The starting design is a 94-residue helical minibinder, modelled against a Peptidase S9A N-terminal domain-containing protein from Setaria viridis.

Target sequence: MYGIDTTASHRGNHFFITRRSDEFYKSELGACPLDNVAETIVLLPHRESVKIQEVQLFDNHIAVYEHENGLPKVTVYWLPVIGESIGQLQGGRTIDFIDPTYAVDPEESEFHSSVLRFHYSSMRIPPSVYDYDMDSGVSVLKKIKPISYKLQ

Starting design: NENSFKSLSKARQEALLKQLEAAVKKYSSSDGEPSEKDFNVVDRVAAVSVLAGKDADSKKFRQRFIDLLKELRKKKAKFTREAAEQALKILENS

Backbone model:
């Protein structure tokens, strides 16, 4: 079955679209002006060995969850002020996870938030919740999830 | 919430839908293979249709999106037909 996995949300005068396709081996993020539906402004072009997993859109930021060569990466970019032109994203900050292997999953956040909340775990760290300040780049541990078990 | 179809003003919702309708009519009269802009219109119709289908306040636009997707399903390009069919299935199951 043919298909392109397209995800859309909007901010200001643009739709933000993730275009993923196993058939075309593409993974890109684009913006479409609401008043020019045939145009796509490429924000993150296709990159070899990179697959975009999820994108979270905020007032002033966009958080991009990727797998690069099988390793999860989270990069946060600043967005221009609504009404200014938008182009290829530059100067993003990749969150530095100190463990060599790990899992990271987004938690849904308010559009107006400047804080990115995600779940993190590794061989060393039990499942935990972190808040990442997208302006300062500082992570704060908020919760360590307990492991439940029964003694018989 | 600013990232949903219903967060657009009523005037902007109508303007967007009219642009999509005009773009689809342009392709329905074309015999050629789709360009990158043609491909983009397919993506926009599909994405906006799914977003609007999830929003109860947007049900008045539902039939117009269904009509657009059915027009795209008639196109020669295999990708266009299959993208339209996928979006129709999602919309009809919502």
């Amino acid at each position: 079955m043919y298909g392109i996995d397209t995800t859309a949300s909007h901010r200001g005068n643009h739709f933000f679209i993730t275009r993923r396709s196993d058939e075309f081996y593409k993974s890109e993020l684009g913006a479409c002006p609401l008043d020019n539906v045939a145009e796509t402004i490429v924000l993150l072009p296709h990159r070899e060995s990179v697959k975009i997993q999820e994108v979270q859109l905020f007032d002033n930021h966009i958080a991009v969850y990727e797998h690069e060569n099988g390793l999860p990466k989270v990069t946060v970019y600043w967005l221009p002020v609504i009404g200014e032109s938008i182009g290829q994203l530059q100067g993003g900050r990749t969150i530095d996870f100190i463990d060599p292997t790990y899992a990271v999953d987004p938690e849904e956040s308010e559009f107006h938030s400047s804080v990115l909340r995600f779940h993190y775990s590794s061989m060393r760290i039990p499942p935990s919740v972190y808040d990442y300040d997208m302006d300062s780049g500082v992570s704060v541990l908020k919760k360590i999830k307990p492991i439940s078990y029964k003694l018989q | 919430n600013e990232n949903s179809f219903k967060s657009l003003s009523k005037a902007r919702q109508e303007a967007l839908l009219k642009q999509l309708e005009a773009a689809v009519k342009k392709y329905s009269s074309s015999d050629g293979e789709p360009s990158e802009k043609d491909f983009n219109v397919v993506d926009r119709v599909a994405a906006v249709s799914v977003l609007a289908g999830k929003d109860a306040d947007s049900k008045k636009f539902r039939q117009r999106f269904i009509d657009l997707l059915k027009e795209l399903r008639k196109k020669k390009a295999k990708f266009t037909r299959e993208a339209a069919e996928q979006a129709l299935k999602i919309l009809e199951n919502s």

The binder's second helix lies across the target's strands, with Asp43 forming a salt bridge to target Arg19, Val48 against target Phe15 and Leu51 against target Ala8. The first helix rests Leu16 on target Phe15 and Leu20 on the loop residue Val37. The binder's opening loop meets target His10, and its fourth helix reaches target Tyr2.

All structures and outcomes here come from computer prediction, with nothing measured at the bench. Each candidate is compared with the working design, the best so far, and edits always refer to the binder.

## Candidate 1

Asn40Ser is predicted to be very harmful. Asn40, in the second helix, hydrogen bonds to target Arg19, Thr40 and the backbone of Ala38. The candidate has no reliable placement on the target, perhaps because serine is too short to span these partners.

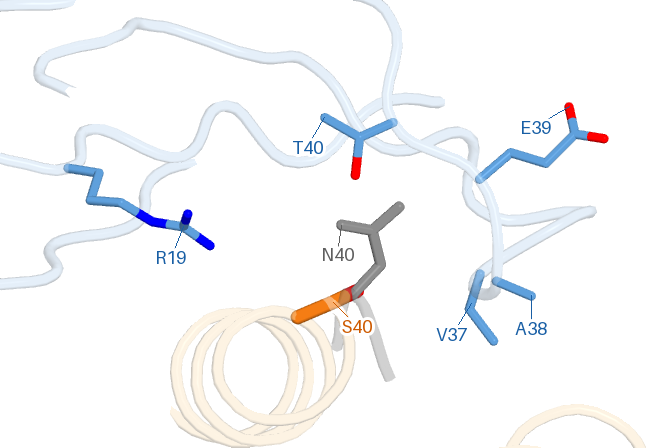
Asn40Ser near target Arg19, Ala38 and Thr40, with the old side chain gray, the new one orange and target residues blue. Each close-up shows one of several predicted models, with close polar atoms joined by dashes; the text counts only contacts that most of the models share.

## Candidate 2

Together, Glu2Ser and Leu20Gln are predicted to be harmful. Glu2 only grazes target His10, whereas Leu20 makes a nonpolar contact with target Val37. Putting a polar amide there is the likelier problem, but the pose is uncertain and the edits cannot be separated.

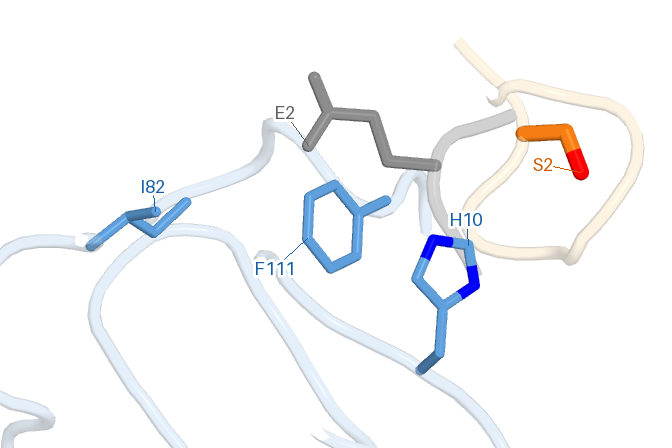
Glu2Ser, overlaid on the earlier pose, near target His10, Ile82 and Phe111.

## Candidate 3

The pair Phe61Asp and Gln86His is predicted to be helpful, and both enter the working design. Position 61, in the third helix, has no lasting target contact before or after. Position 86, in the fourth, brushes target Tyr2 in both forms.

The binder shifts, however. Leu8 now meets target Leu34, Gln19 hydrogen bonds to the backbone of target Val37, and Glu36 pairs with target Lys26. Ser7 loses its bond to target His10, and Asn40 leaves target Ala38. The new seating may explain the gain, though neither edit can be credited alone.

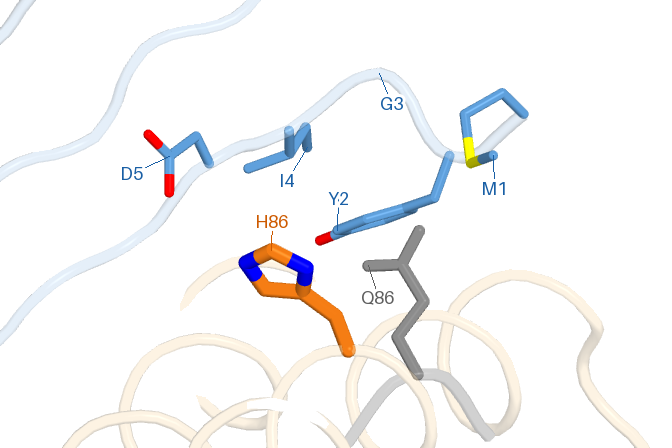
Gln86His beside target Met1 through Asp5.

## Candidate 4

Val48Pro is predicted to be severely harmful. Val48 sits against target Phe15, and with proline no dependable pose emerges. Proline lacks the backbone NH that a helix needs, so it probably distorts the main contact helix.

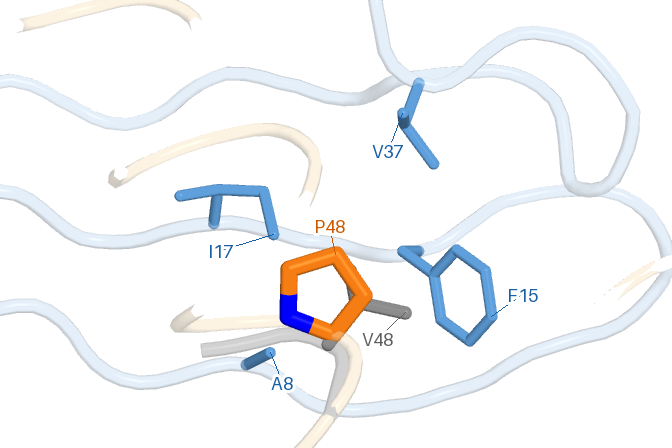
Val48Pro, overlaid on the earlier pose, with target Ala8, Phe15, Ile17 and Val37.

## Candidate 5

His86Lys is predicted to be harmful. Locally, a light touch on target Tyr2 merely becomes one on Ile4, which explains little. Elsewhere, Asn40 regains target Ala38, but Leu8 leaves target Leu34, Gln19 loses its bond to target Val37, and Asp43 stops resting on target Thr6. The cost may lie in this partial return to the earlier seating.

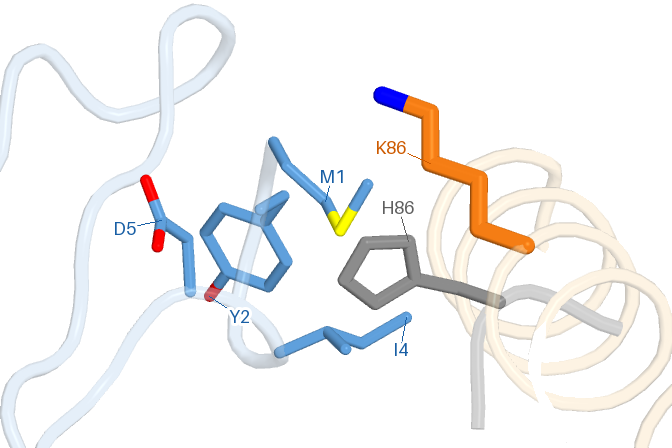
His86Lys near target Met1, Tyr2, Ile4 and Asp5.

## Candidate 6

On its own, Leu20Ser is predicted to be very harmful. Leucine covers target Val37, and the serine version finds no convincing position. Together with the glutamine result, this suggests that the valine needs a sizeable hydrophobic partner.

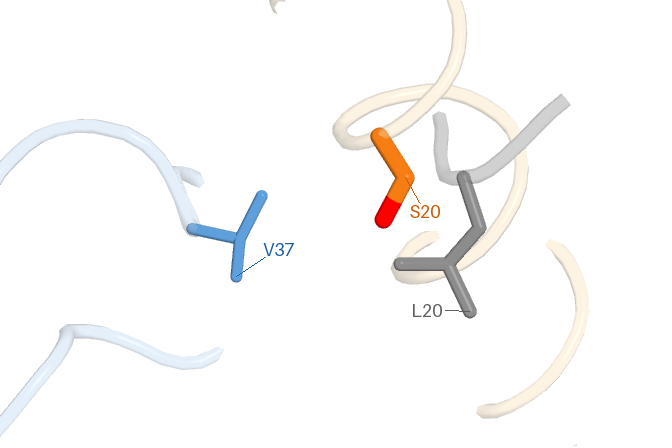
Leu20Ser opposite target Val37.

## Candidate 7

Leu51Lys is predicted to be strongly harmful. Leu51 lies on target Ala8, Ser9 and Phe15, and the model cannot place the lysine version with assurance. Burying a charge on this largely nonpolar patch is probably costly.

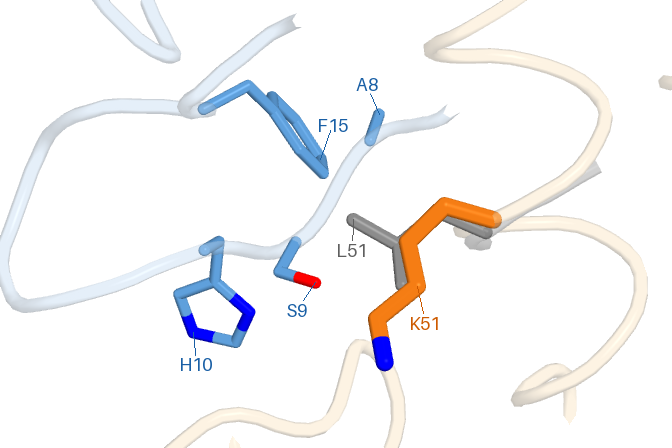
Leu51Lys with target Ala8, Ser9, His10 and Phe15.

## Candidate 8

Glu36Asp with Ala83Leu is predicted to be very harmful. Glu36, in the second helix, forms a salt bridge with target Lys26, while Ala83, in the fourth, fits against target Tyr2. Aspartate has less reach and leucine needs more room. Either could matter, and there is no trustworthy pose to decide between them.

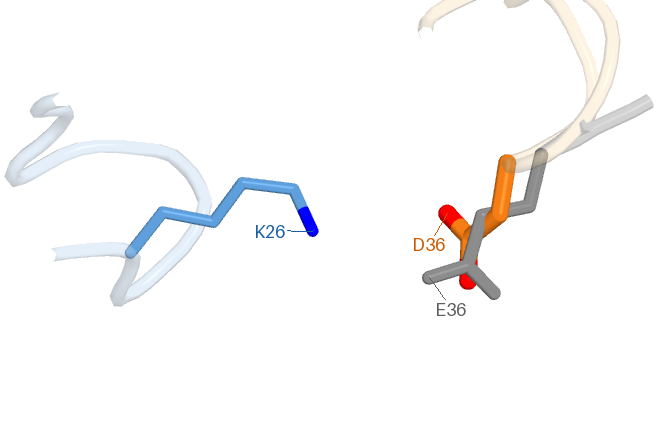
Glu36Asp, overlaid on the earlier pose, near target Lys26.

## Candidate 9

Combined, Asn3Ile and Glu82Asp are predicted to be severely harmful. Asn3, in the opening loop, touches target Phe111 and bonds through its backbone to His10. Glu82, in the fourth helix, leans on target Tyr2. Branched isoleucine might reshape the loop, or aspartate might fall short of the ring, but the placement is too uncertain to tell.

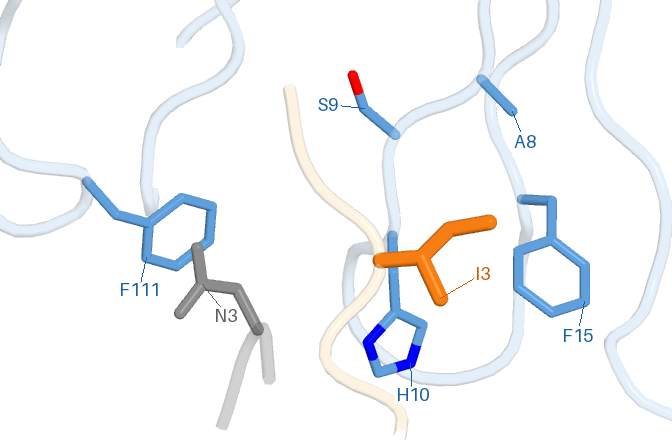
Asn3Ile, overlaid on the earlier pose, near target His10, Phe15 and Phe111.

## Candidate 10

Arg44Asn is predicted to be very helpful and joins the working design. Arg44, in the second helix, lies against target Ile17 and Cys32 and hydrogen bonds to Thr40 and the backbone of Val37. Asparagine keeps all of these but Ile17. Binder Asn40 gains contact with target Thr40, while the salt bridge from Glu36 to target Lys26 goes.

A compact, neutral amide thus supplies the same hydrogen bonds. It plausibly fits better than a long, positive side chain in a partly hydrophobic site close to target Arg19.

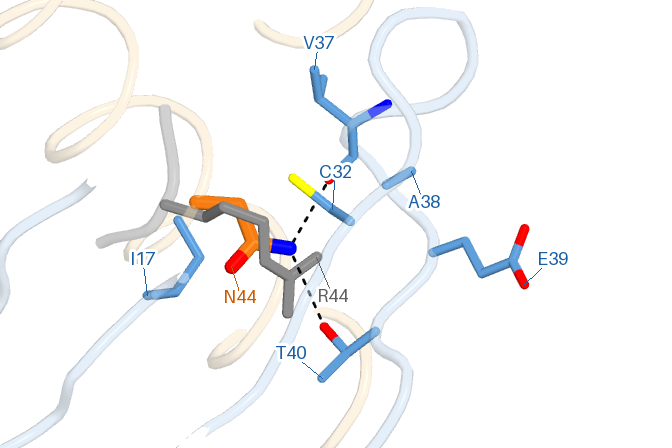
Arg44Asn among target Ile17, Cys32, Val37 and Thr40.

## Candidate 11

Phe79Leu is predicted to be helpful, and it too is kept. In the fourth helix, phenylalanine by now only skims target Tyr2, whereas leucine settles against target Phe24. Binder Asn40 moves from target Thr40 to Arg19, Asp43 lies less closely on that arginine while keeping its salt bridge, and Arg12 loses a bond to target Asn13. The new hydrophobic contact probably outweighs these losses.

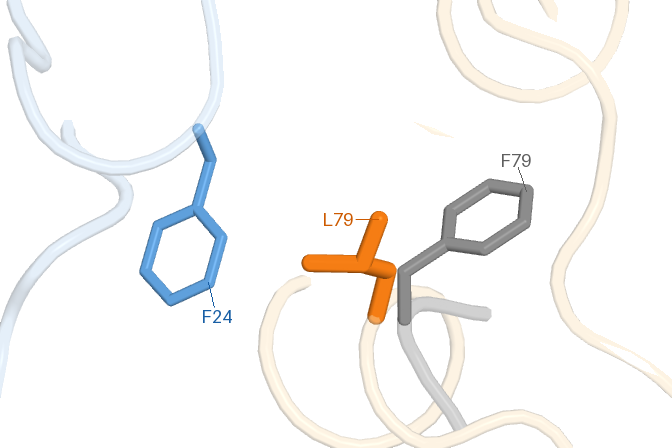
Phe79Leu beside target Phe24.

## Candidate 12

Leu20Arg plus Asp43Gln is predicted to be very harmful. Arg20 lies on target Phe15 in place of Val37. Neutral Gln43 gives up the salt bridge to target Arg19 and the hydrogen bond to Thr6, hardly reaching either. Binder Leu8 also leaves target Leu34. Both edits remove an apparent anchor, so their shares of the damage are unknown.

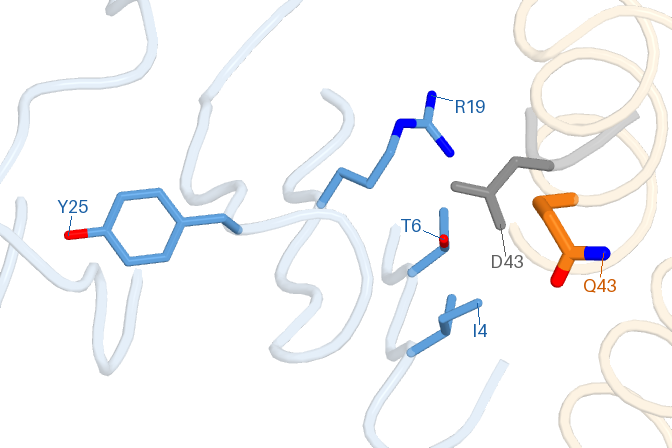
Asp43Gln near target Ile4, Thr6, Arg19 and Tyr25.

## Candidate 13

Glu36Met and Glu85Met are together predicted to be harmless, with no real gain, so the working design stands. Position 36 now only brushes target Lys26, with either side chain. Position 85, in the fourth helix, loses a faint touch on target Met1. Neither charge seems important at this stage.

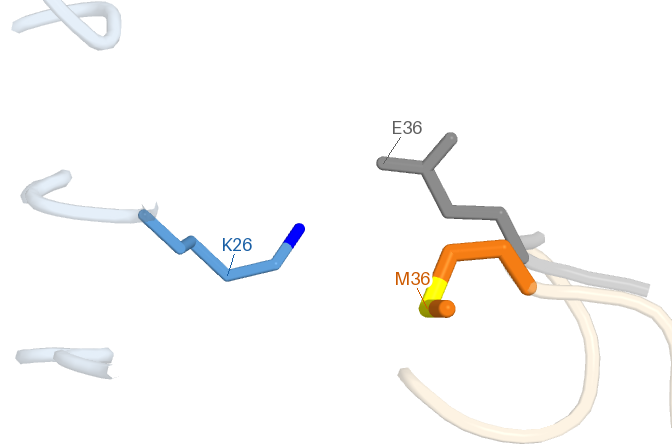
Glu36Met near target Lys26.

## Candidate 14

Ala47Asp with Leu51Tyr is predicted to be harmful. Tyr51 keeps leucine's contacts and adds target His10. One turn away, Ala47 fits against target Thr6 and Thr7, but aspartate lies on hydrophobic Ile17 instead. Binder Asp43 loses target Thr6, and Asn44 loses its bond to target Thr40. A larger, charged residue at 47 may disturb this network, although the tyrosine could contribute.

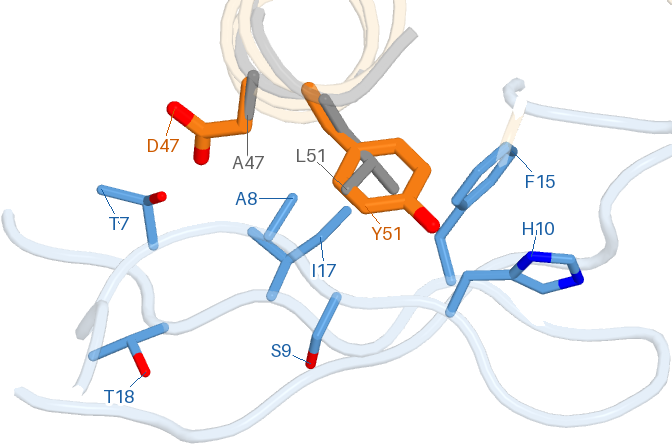
Leu51Tyr and Ala47Asp with target Thr7 through His10, Phe15, Ile17 and Thr18.

## Candidate 15

Asn40His is predicted to be harmless but no improvement, and is not adopted. Histidine keeps the contact with target Arg19, reaches Thr40 and hydrogen bonds to Tyr25. Possibly offsetting this, binder Asn44 loses its bond to target Thr40, and Glu2 nears the like-charged target Asp59. Given the earlier serine result, position 40 seems to need a polar side chain with enough reach.

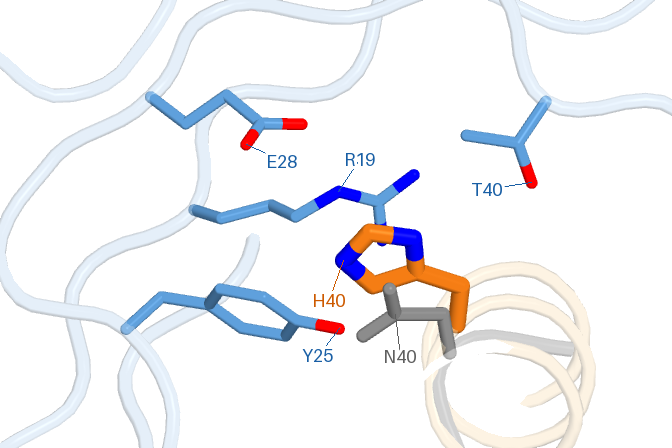
Asn40His among target Arg19, Tyr25, Glu28 and Thr40.

## Candidate 16

The pair Leu16Phe and His86Arg is predicted to be harmless, leaving the working design as it is. Phe16 rests on target Phe15 as leucine does. Arg86 replaces glancing contacts with a hydrogen bond to the backbone of target Ile4, without net benefit. Positive charge alone therefore seems unlikely to explain the earlier lysine result.

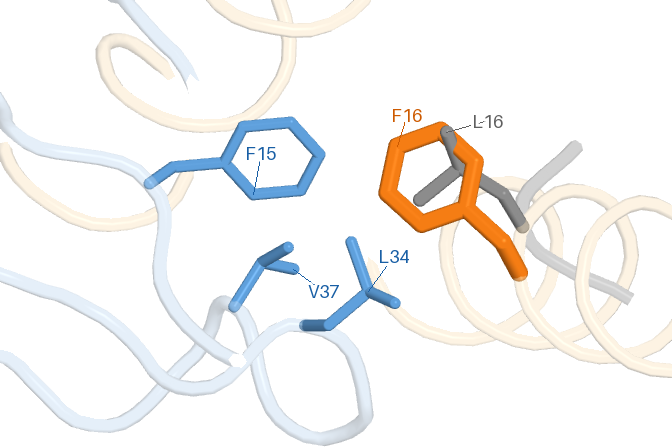
Leu16Phe near target Phe15, Leu34 and Val37.

## Candidate 17

Leu51Phe with Lys89Arg is predicted to be harmless overall, and neither is retained. Phe51 stays on target Ser9 and Phe15 and trades Ala8 for His10. Arg89, in the fourth helix, loses lysine's contact with target Tyr2. Binder Glu2 gains a bond to target His112, while Leu8 leaves target Leu34 and Asn44 loses its bond to target Thr40. Position 51 can apparently accept a nonpolar ring.

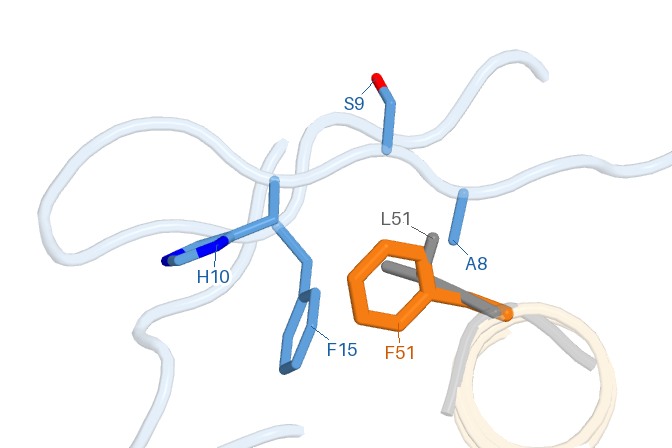
Leu51Phe with target Ala8, Ser9, His10 and Phe15.

## Candidate 18

His86Phe is predicted to be harmless without being better, so histidine stays. The phenyl ring lies against target Tyr2 and Asp5, where histidine only grazes Ile4 and Asp5. Binder Asn40 gains a backbone bond to target Arg19, but Asn44 again loses its bond to target Thr40. Closer contact at this edge brings no evident reward.

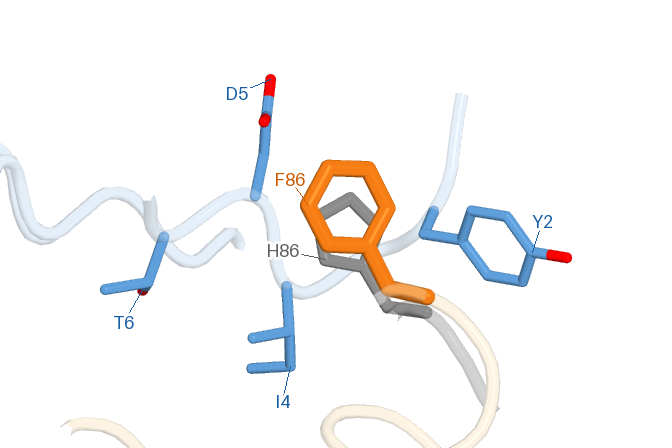
His86Phe near target Tyr2, Ile4, Asp5 and Thr6.

## The final design

The best design is candidate 11, carrying Arg44Asn, Phe61Asp, Phe79Leu and Gln86His. It is predicted to be far better than the start, with a confidently modelled interface.

Final design: NENSFKSLSKARQEALLKQLEAAVKKYSSSDGEPSEKDFNVVDNVAAVSVLAGKDADSKKDRQRFIDLLKELRKKKAKLTREAAEHALKILENS

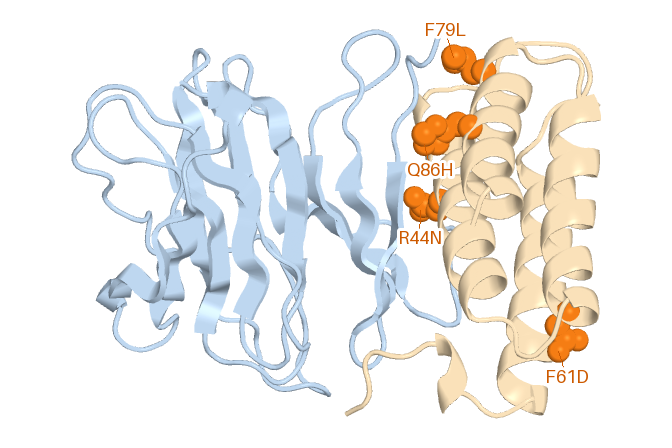
The final complex, with the target pale blue, the binder pale orange and side chains that differ from the start as orange spheres.

## What the target favors

The predictions favor a polar center on the binder's second helix: an acid at 43 for target Arg19 and Thr6, a compact neutral amide at 44 for target Arg19, Thr40 and the Val37 backbone, and asparagine or histidine at 40. In the first helix, Gln19 adds hydrogen bonds to the backbone of the target loop from Leu34 to Val37.

Around this center they favor hydrophobic side chains: leucine at 20 on target Val37, leucine at 79 on target Phe24, and valine at 48 with leucine or phenylalanine at 16 and 51 around target Phe15. Paired edits suggest, less firmly, keeping alanine at 47 and 83.

They disfavor polar residues at 20, proline at 48, serine at 40, lysine at 51 or 86, and a return to arginine at 44. Extra contacts at the rim appear to matter less than a well-fitted center.